Fitting a nanobody to a patch of oil and charge

A surface that mixes oily and charged side chains poses a chemical problem: a binder gains by covering the oily ones, but pays for any polar group it strips of water and leaves unpaired. The site here, on a phosphomevalonate dehydratase small subunit-like domain from Thermoprotei, sets leucines, methionine and tyrosine among lysines and glutamates. All structures and outcomes below are computed, and none has been measured.

The target: MVIKYRIRTIVEGDVEGKGLVINQAVSFLGDLDPKNGVLLGKYLVKDLILFIPYGKGSTVGSYVIYGLKKYGNSPKAIVMSSADAVTITGCILADIPLFDGLPIEFFKKERMIERVRIKDNICEVFE

The starting nanobody: EVQLVESGGGLVQAGGSLRLSCVASGITISTSQMAWYRQPPGNERDWVATIYDTTSATADSVKGRFTVSRDNAKNTLYLQMNSLEPEDTATYYCWDLNGSIWGQGTLVTVSS

Predicted structure:
Amino acid sequence: MVIKYRIRTIVEGDVEGKGLVINQAVSFLGDLDPKNGVLLGKYLVKDLILFIPYGKGSTVGSYVIYGLKKYGNSPKAIVMSSADAVTITGCILADIPLFDGLPIEFFKKERMIERVRIKDNICEVFE
Amino acid sequence: EVQLVESGGGLVQAGGSLRLSCVASGITISTSQMAWYRQPPGNERDWVATIYDTTSATADSVKGRFTVSRDNAKNTLYLQMNSLEPEDTATYYCWDLNGSIWGQGTLVTVSS
């Protein structure tokens, strides 16, 4: 089954890969360990298309996101319901493709997605 | 029914080694993120290691001493624990993302 979502591109990049869906807001300063590529003390994010509903926290979180690039642990992309300034700044610094506009219902269940493709403001989800 | 069953815990002297196993049934672990946690007596459950596909990460407190691995054919997650210290004493739990479940835990006691 494939579902297509219209999304807004904030940081450009065509990507395809497996997805990881998080069902809660993320404070990058408190929730992300960029050295190990671990989110919320349990999820590996490296080379995955990371779906998080929204971010929260201080502007210092942008440097934590940049740390993912520094340590070689960047996700392929981040896709949100609504992107915040901290996430936008961090993704620009880290050259991580960033998109938003997904309905909040998309994030109801934490899960892996077998295949995601993002191109031309369309997010195709195969699950 | 989805189940995770940990085994391999026990009493070991400091400097020793143990290998923990977590056998999954009712779910396929090869497409999931799986993790080990530990709960020292009277304390909160702490993250130890996560594995997904061929990528893994370990907590700084056990880096170089503990190794997470899995055998997809046996649907089993492993934790190899070397150079054990008394501070490693805890109940060790496995966790699976796709099932959103925990095992019952296996107790590891490290004596000095």

Numbering runs sequentially along each chain, not by an antibody scheme. Substituted residues always belong to the binder, and the residues they touch belong to the target. Each trial modifies the running best, initially the starting nanobody, and is compared with it.

What comes of aspartate in place of Thr50 and leucine in place of Thr58? In CDR2, Thr50 hydrogen-bonds to the Lys42 backbone and rests against Leu44, while Thr58 grazes Asn36. Prediction: the modelled interface deteriorates sharply. The nanobody docks differently, with Asp50 forming a salt bridge to Arg6 and Leu58 finding no lasting partner. A charge may suit the original spot poorly.

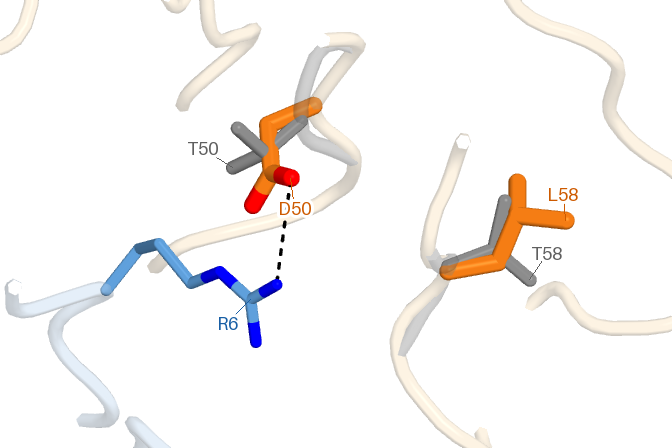
Asp50 and Leu58 with target Arg6, the old binder laid onto the new pose; old side chains are gray, new ones orange and target residues blue. Only one of the repeated predictions is pictured each time, with dashes for its possible hydrogen bonds; the text goes by what most predictions agree on, which may be fewer bonds.

How about methionine in place of Thr31 and glycine in place of Trp95? Thr31, in CDR1, brushes Met112 and Glu114; Trp95, in CDR3, lies against Lys42 and Tyr43. Prediction: the modelled interface deteriorates. Met31 only skims Glu114, Gly95 has no steady contact, and binder Tyr37 loses its hydrogen bond to the Gly41 backbone. Glycine may loosen the base of CDR3.

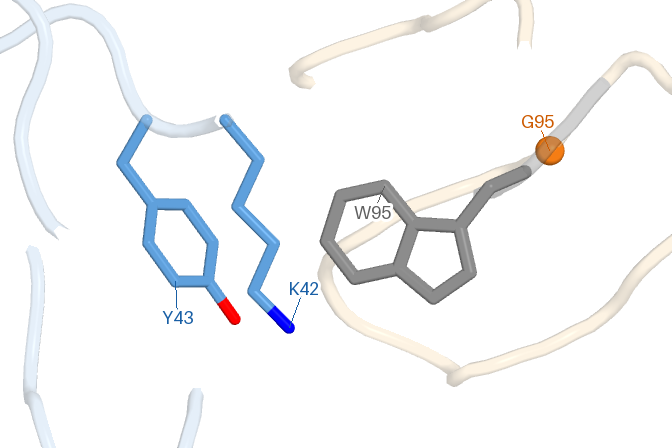
Glycine in place of Trp95, with target Lys42 and Tyr43.

What about phenylalanine in place of Tyr52 and glutamine in place of Leu97? Tyr52 covers Leu48 and Met112, and Leu97 meets Tyr43, Glu110 and Met112. Prediction: a large deterioration, with no reliable model of the complex. A polar amide may be a poor replacement for leucine beside a target ring, but the substitutions are not separated.

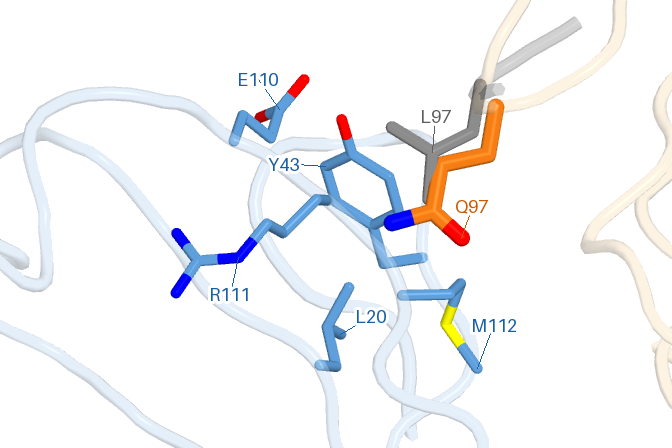
Glutamine in place of Leu97, with target Tyr43, Glu110 and Met112.

Does the site take leucine in place of Thr31 and lysine in place of Gln33? Thr31 is peripheral, whereas Gln33 touches Tyr43, Leu44 and Met112 and hydrogen-bonds to the Leu44 backbone. Prediction: the modelled interface deteriorates greatly, leaving the docking uncertain. Lysine would plausibly bury a charge among oily neighbours.

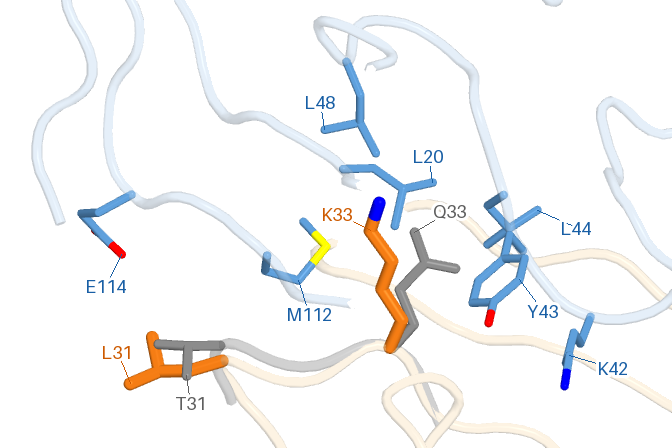
Lys33 and Leu31 laid onto the earlier pose, with target Tyr43, Leu44 and Met112.

What follows from arginine in place of Tyr52 and phenylalanine in place of Leu97? The old residues both touch Met112, with Tyr52 also reaching Leu48 and Leu97 reaching Tyr43 and Glu110. Prediction: the deterioration is severe, and no trustworthy arrangement emerges. Either a charge over the oily patch or a bulkier residue at 97 could be responsible.

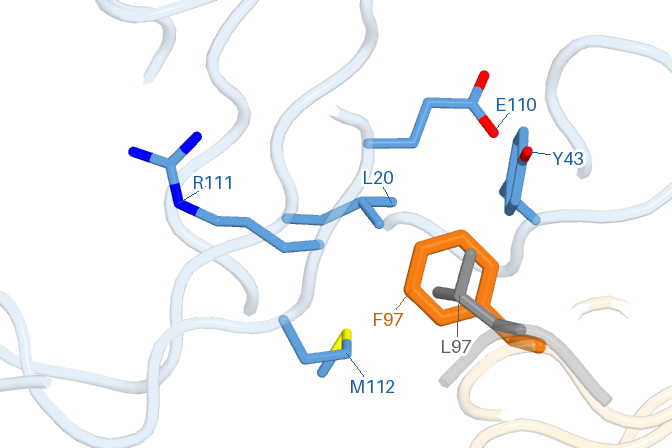
Phenylalanine in place of Leu97, with target Tyr43, Glu110 and Met112.

What happens with glutamine in place of Trp95 and leucine in place of Asn98? Trp95 leans on Lys42 and Tyr43, and Asn98 just reaches Met112. Prediction: the modelled interface improves, and both substitutions enter the running best. Leu98 nestles among Leu20, Tyr43, Glu110, Arg111 and Met112. Gln95 makes no steady contact, but binder Trp47 and Leu97 now meet Lys42, while Gln33 gives up its side-chain packing. Burying leucine probably drives the gain, though it is not tested alone; the tryptophan appears dispensable here.

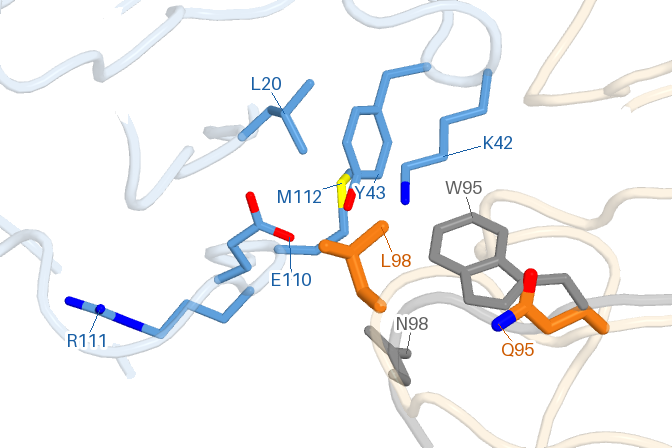
Leu98 and Gln95, with target Leu20, Lys42, Tyr43, Glu110, Arg111 and Met112.

How do serine in place of Leu97 and arginine in place of Leu98 fare? Leu97 now lies along Lys42 and Tyr43, and Leu98 occupies the patch around Leu20 and Met112. Prediction: the modelled interface deteriorates steeply. Ser97 still touches Tyr43 and adds a backbone hydrogen bond, but Arg98 holds no contact, despite the nearby Glu110. Lost hydrophobic burial is the likely cost.

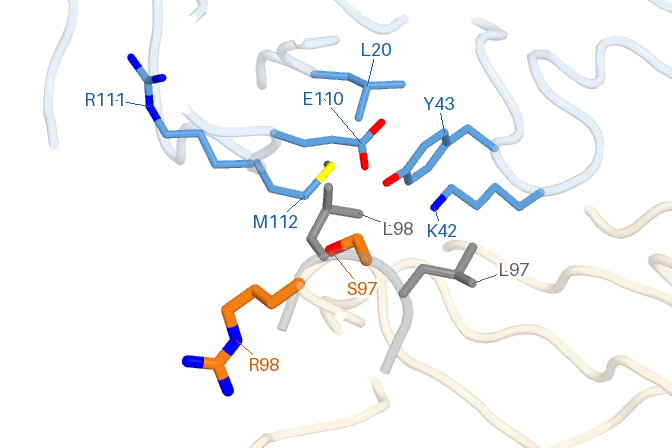
Arg98 and Ser97, with target Leu20, Tyr43, Glu110 and Met112.

What of serine in place of Thr31 and glutamine in place of Thr55? Thr31 now grazes Lys18, and Thr55 brushes Leu44 and Lys46. Prediction: the modelled interface holds about level, and the running best stays. Ser31 has no steady partner, while Gln55 rests against Lys46 and hydrogen-bonds to its backbone. A bond at the rim may merely replace one with water.

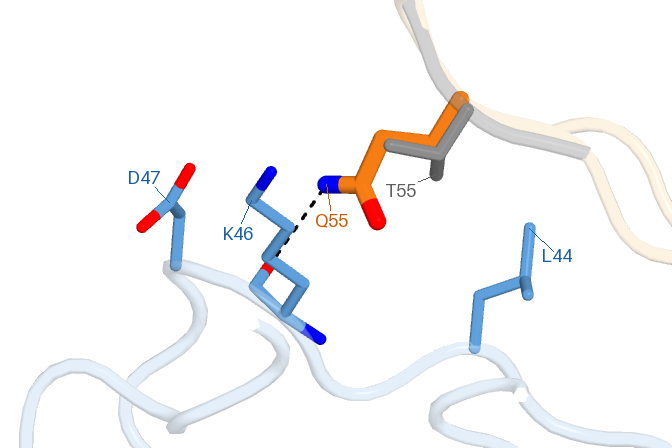
Glutamine in place of Thr55, with target Leu44, Lys46 and Asp47.

What results from asparagine in place of Ile51 and phenylalanine in place of Tyr52? Ile51 skims Leu44, and Tyr52 covers Leu44, Leu48 and Met112. Prediction: the modelled interface improves, so both are carried forward. Asn51 remains marginal, Phe52 meets Lys18, Leu48 and Met112, and binder Gln33 and Thr55 settle against Leu44. Dropping the hydroxyl may suit this oily surface, though Asn51 could contribute indirectly. The result also casts suspicion on Gln97 in its earlier pairing with Phe52.

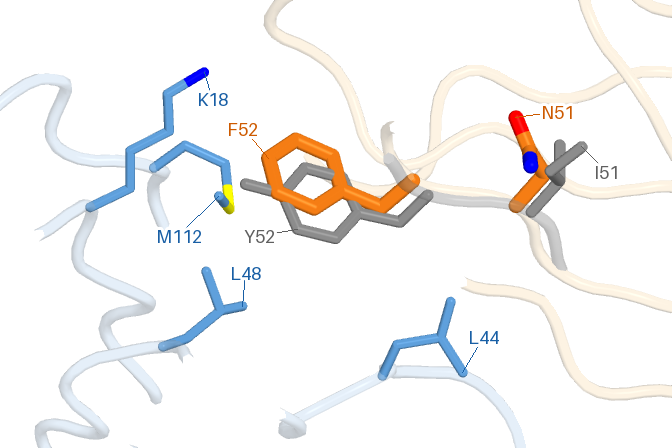
Phe52 and Asn51, with target Lys18, Leu44, Leu48 and Met112.

What about valine in place of Leu97 and threonine in place of Leu98? These leucines span the surface from Lys42 and Tyr43 to Leu20 and Met112. Prediction: a large deterioration. Val97 keeps the same partners, but Thr98 loses Leu20 and Glu110, and binder Trp47 leaves Lys42. The shorter side chains probably fill the space less well.

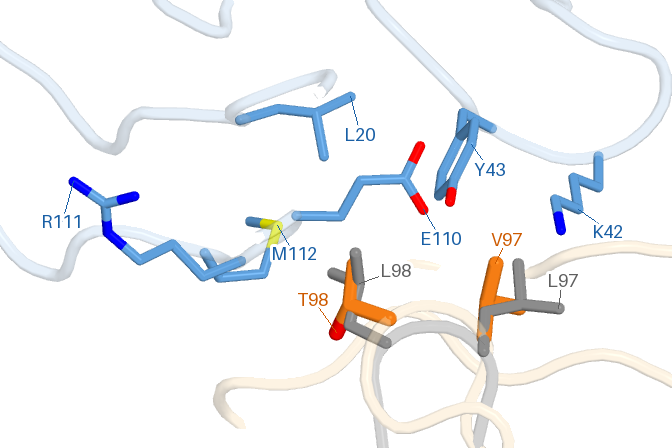
Thr98 and Val97, with target Leu20, Lys42, Tyr43 and Met112.

And valine in place of Thr55, with valine in place of Leu97? Thr55 touches Leu44, and Leu97 touches Lys42 and Tyr43. Prediction: the modelled interface deteriorates heavily. All those contacts persist and Val55 adds Lys46, so the contacts do not explain it. Val97, shared with the previous trial, is a suspect.

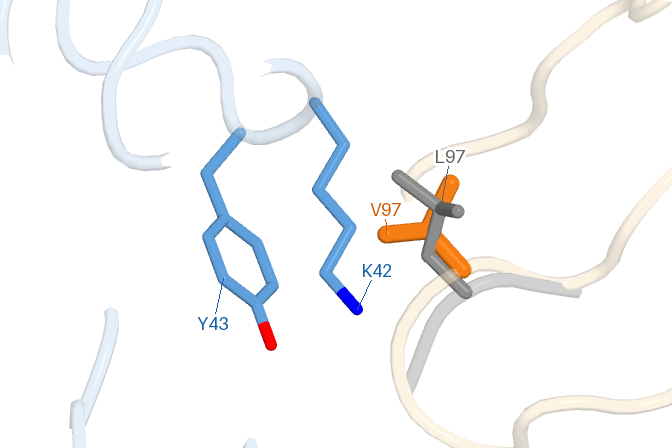
Valine in place of Leu97, with target Lys42 and Tyr43.

How does the site respond to tyrosine in place of Ser30 and arginine in place of Ala57? Ser30 has no steady contact, and Ala57 lightly touches Asn36, Val38 and Leu44. Prediction: the deterioration is large. Tyr30 grazes Lys18. Arg57 presses against alanine's former neighbours and hydrogen-bonds to Asn73 and the Asn36 backbone, but sits near the positive Lys46, and binder Lys63 loses its bond to Asn36. Repulsion may outweigh the new bonds.

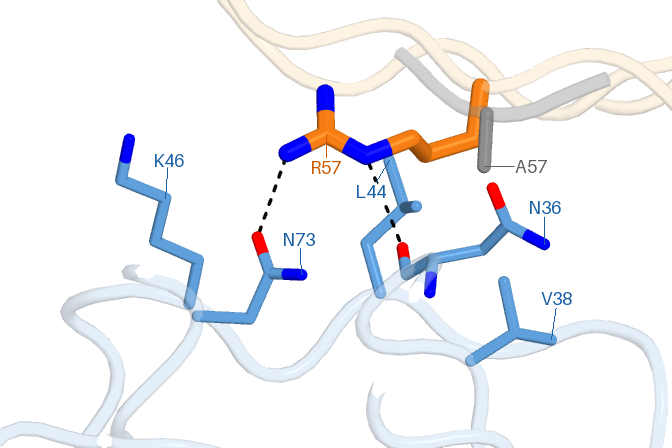
Arginine in place of Ala57, with target Asn36, Val38, Leu44, Lys46 and Asn73.

What comes of tryptophan in place of Thr50 and valine in place of Thr55? Both threonines touch Leu44, and Thr50 bonds to the Lys42 backbone. Prediction: the modelled interface deteriorates drastically, with no dependable docking. Tryptophan probably crowds the spot and forfeits threonine's hydrogen bond.

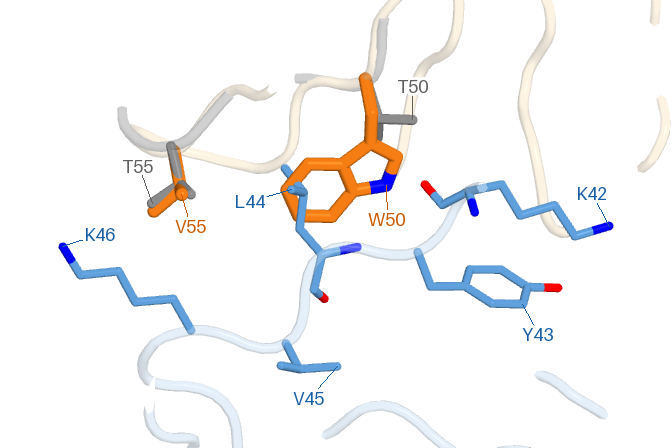
Trp50 and Val55 laid onto the earlier pose, with target Lys42, Leu44 and Lys46.

What happens with isoleucine in place of Asn51 and isoleucine in place of Phe52? Asn51 skims Leu44, and Phe52 spans Lys18, Leu48 and Met112. Prediction: the modelled interface deteriorates. Ile51 stays marginal, and Ile52 touches Leu44 and Met112 but misses Lys18 and Leu48, although binder Asp53 gains a salt bridge to Lys18. A ring's reach seems useful here.

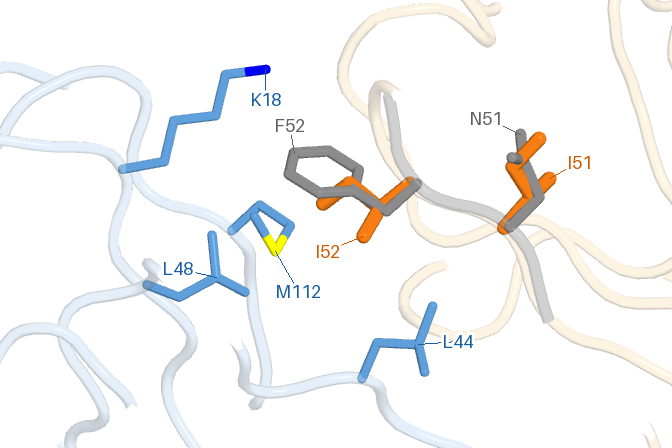
Ile52 and Ile51, with target Lys18, Leu44, Leu48 and Met112.

How about isoleucine in place of Gln33 and methionine in place of Leu98? Gln33 touches Leu44 and bonds to its backbone; Leu98 sits between Leu20, Tyr43 and Met112. Prediction: a severe deterioration, with the nanobody's placement unresolved. Isoleucine cannot make glutamine's side-chain hydrogen bond, and flexible methionine may fit less snugly.

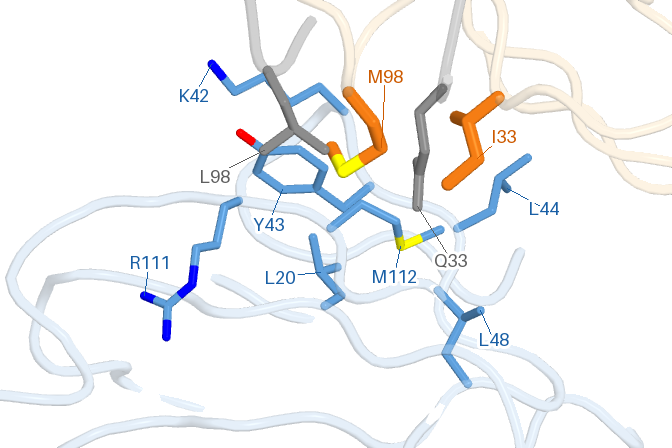
Met98 and Ile33, with target Leu20, Tyr43, Leu44 and Met112.

What follows from isoleucine in place of Thr50 and tryptophan in place of Phe52? Thr50 bonds to the Lys42 backbone, and Phe52 covers Lys18, Leu48 and Met112. Prediction: the modelled interface deteriorates greatly, and no credible complex forms. The missing hydroxyl at 50 or the larger ring at 52 could account for it.

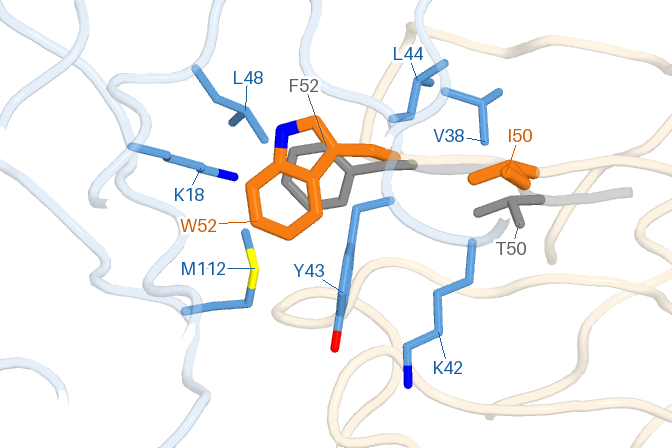
Trp52 and Ile50, with target Lys18, Lys42, Leu48 and Met112.

What of phenylalanine in place of Asn51 and aspartate in place of Thr55? Asn51 brushes Leu44, and Thr55 rests against it. Prediction: the modelled interface deteriorates. Phe51 hardly reaches the target, Asp55 lies near the negative Asp47, and binder Gln33 loses its packing against Leu44. Charge repulsion is a plausible cause.

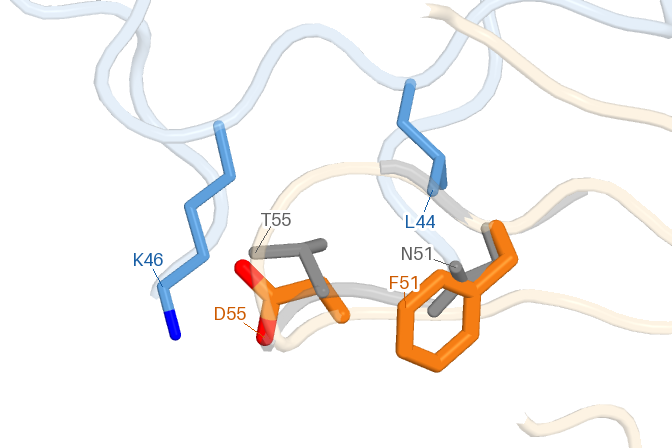
Asp55 and Phe51, with target Leu44 and Lys46.

The best design overall carries Asn51, Phe52, Gln95 and Leu98. Its modelled interface is much improved over the start and is predicted with confidence.

Its sequence: EVQLVESGGGLVQAGGSLRLSCVASGITISTSQMAWYRQPPGNERDWVATNFDTTSATADSVKGRFTVSRDNAKNTLYLQMNSLEPEDTATYYCQDLLGSIWGQGTLVTVSS

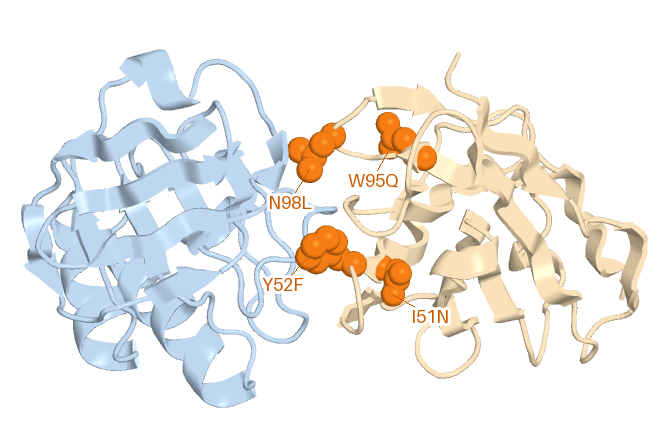
The final complex, target pale blue and binder pale orange, with side chains that differ from the start as orange spheres.

Because substitutions came in pairs, the lessons for single positions are inferences. The predictions favor a hydrophobic core: binder Leu98 among target Leu20, Tyr43 and Met112, Leu97 along target Lys42 and Tyr43, and phenylalanine at 52 over target Leu48 and Met112. Beside it, they favor keeping binder Gln33 and Thr50, neutral polar residues that bond to the backbone of target Leu44 and Lys42, with framework Trp47 against target Val38 and Lys42. Binder positions 31 and 55 accept some neutral polar replacements.

The predictions argue against shortening the CDR3 leucines or making them polar, against charged or purely oily side chains at 33 and 50, and against placing like charges near target Lys46 or Asp47, even where doing so brings new hydrogen bonds.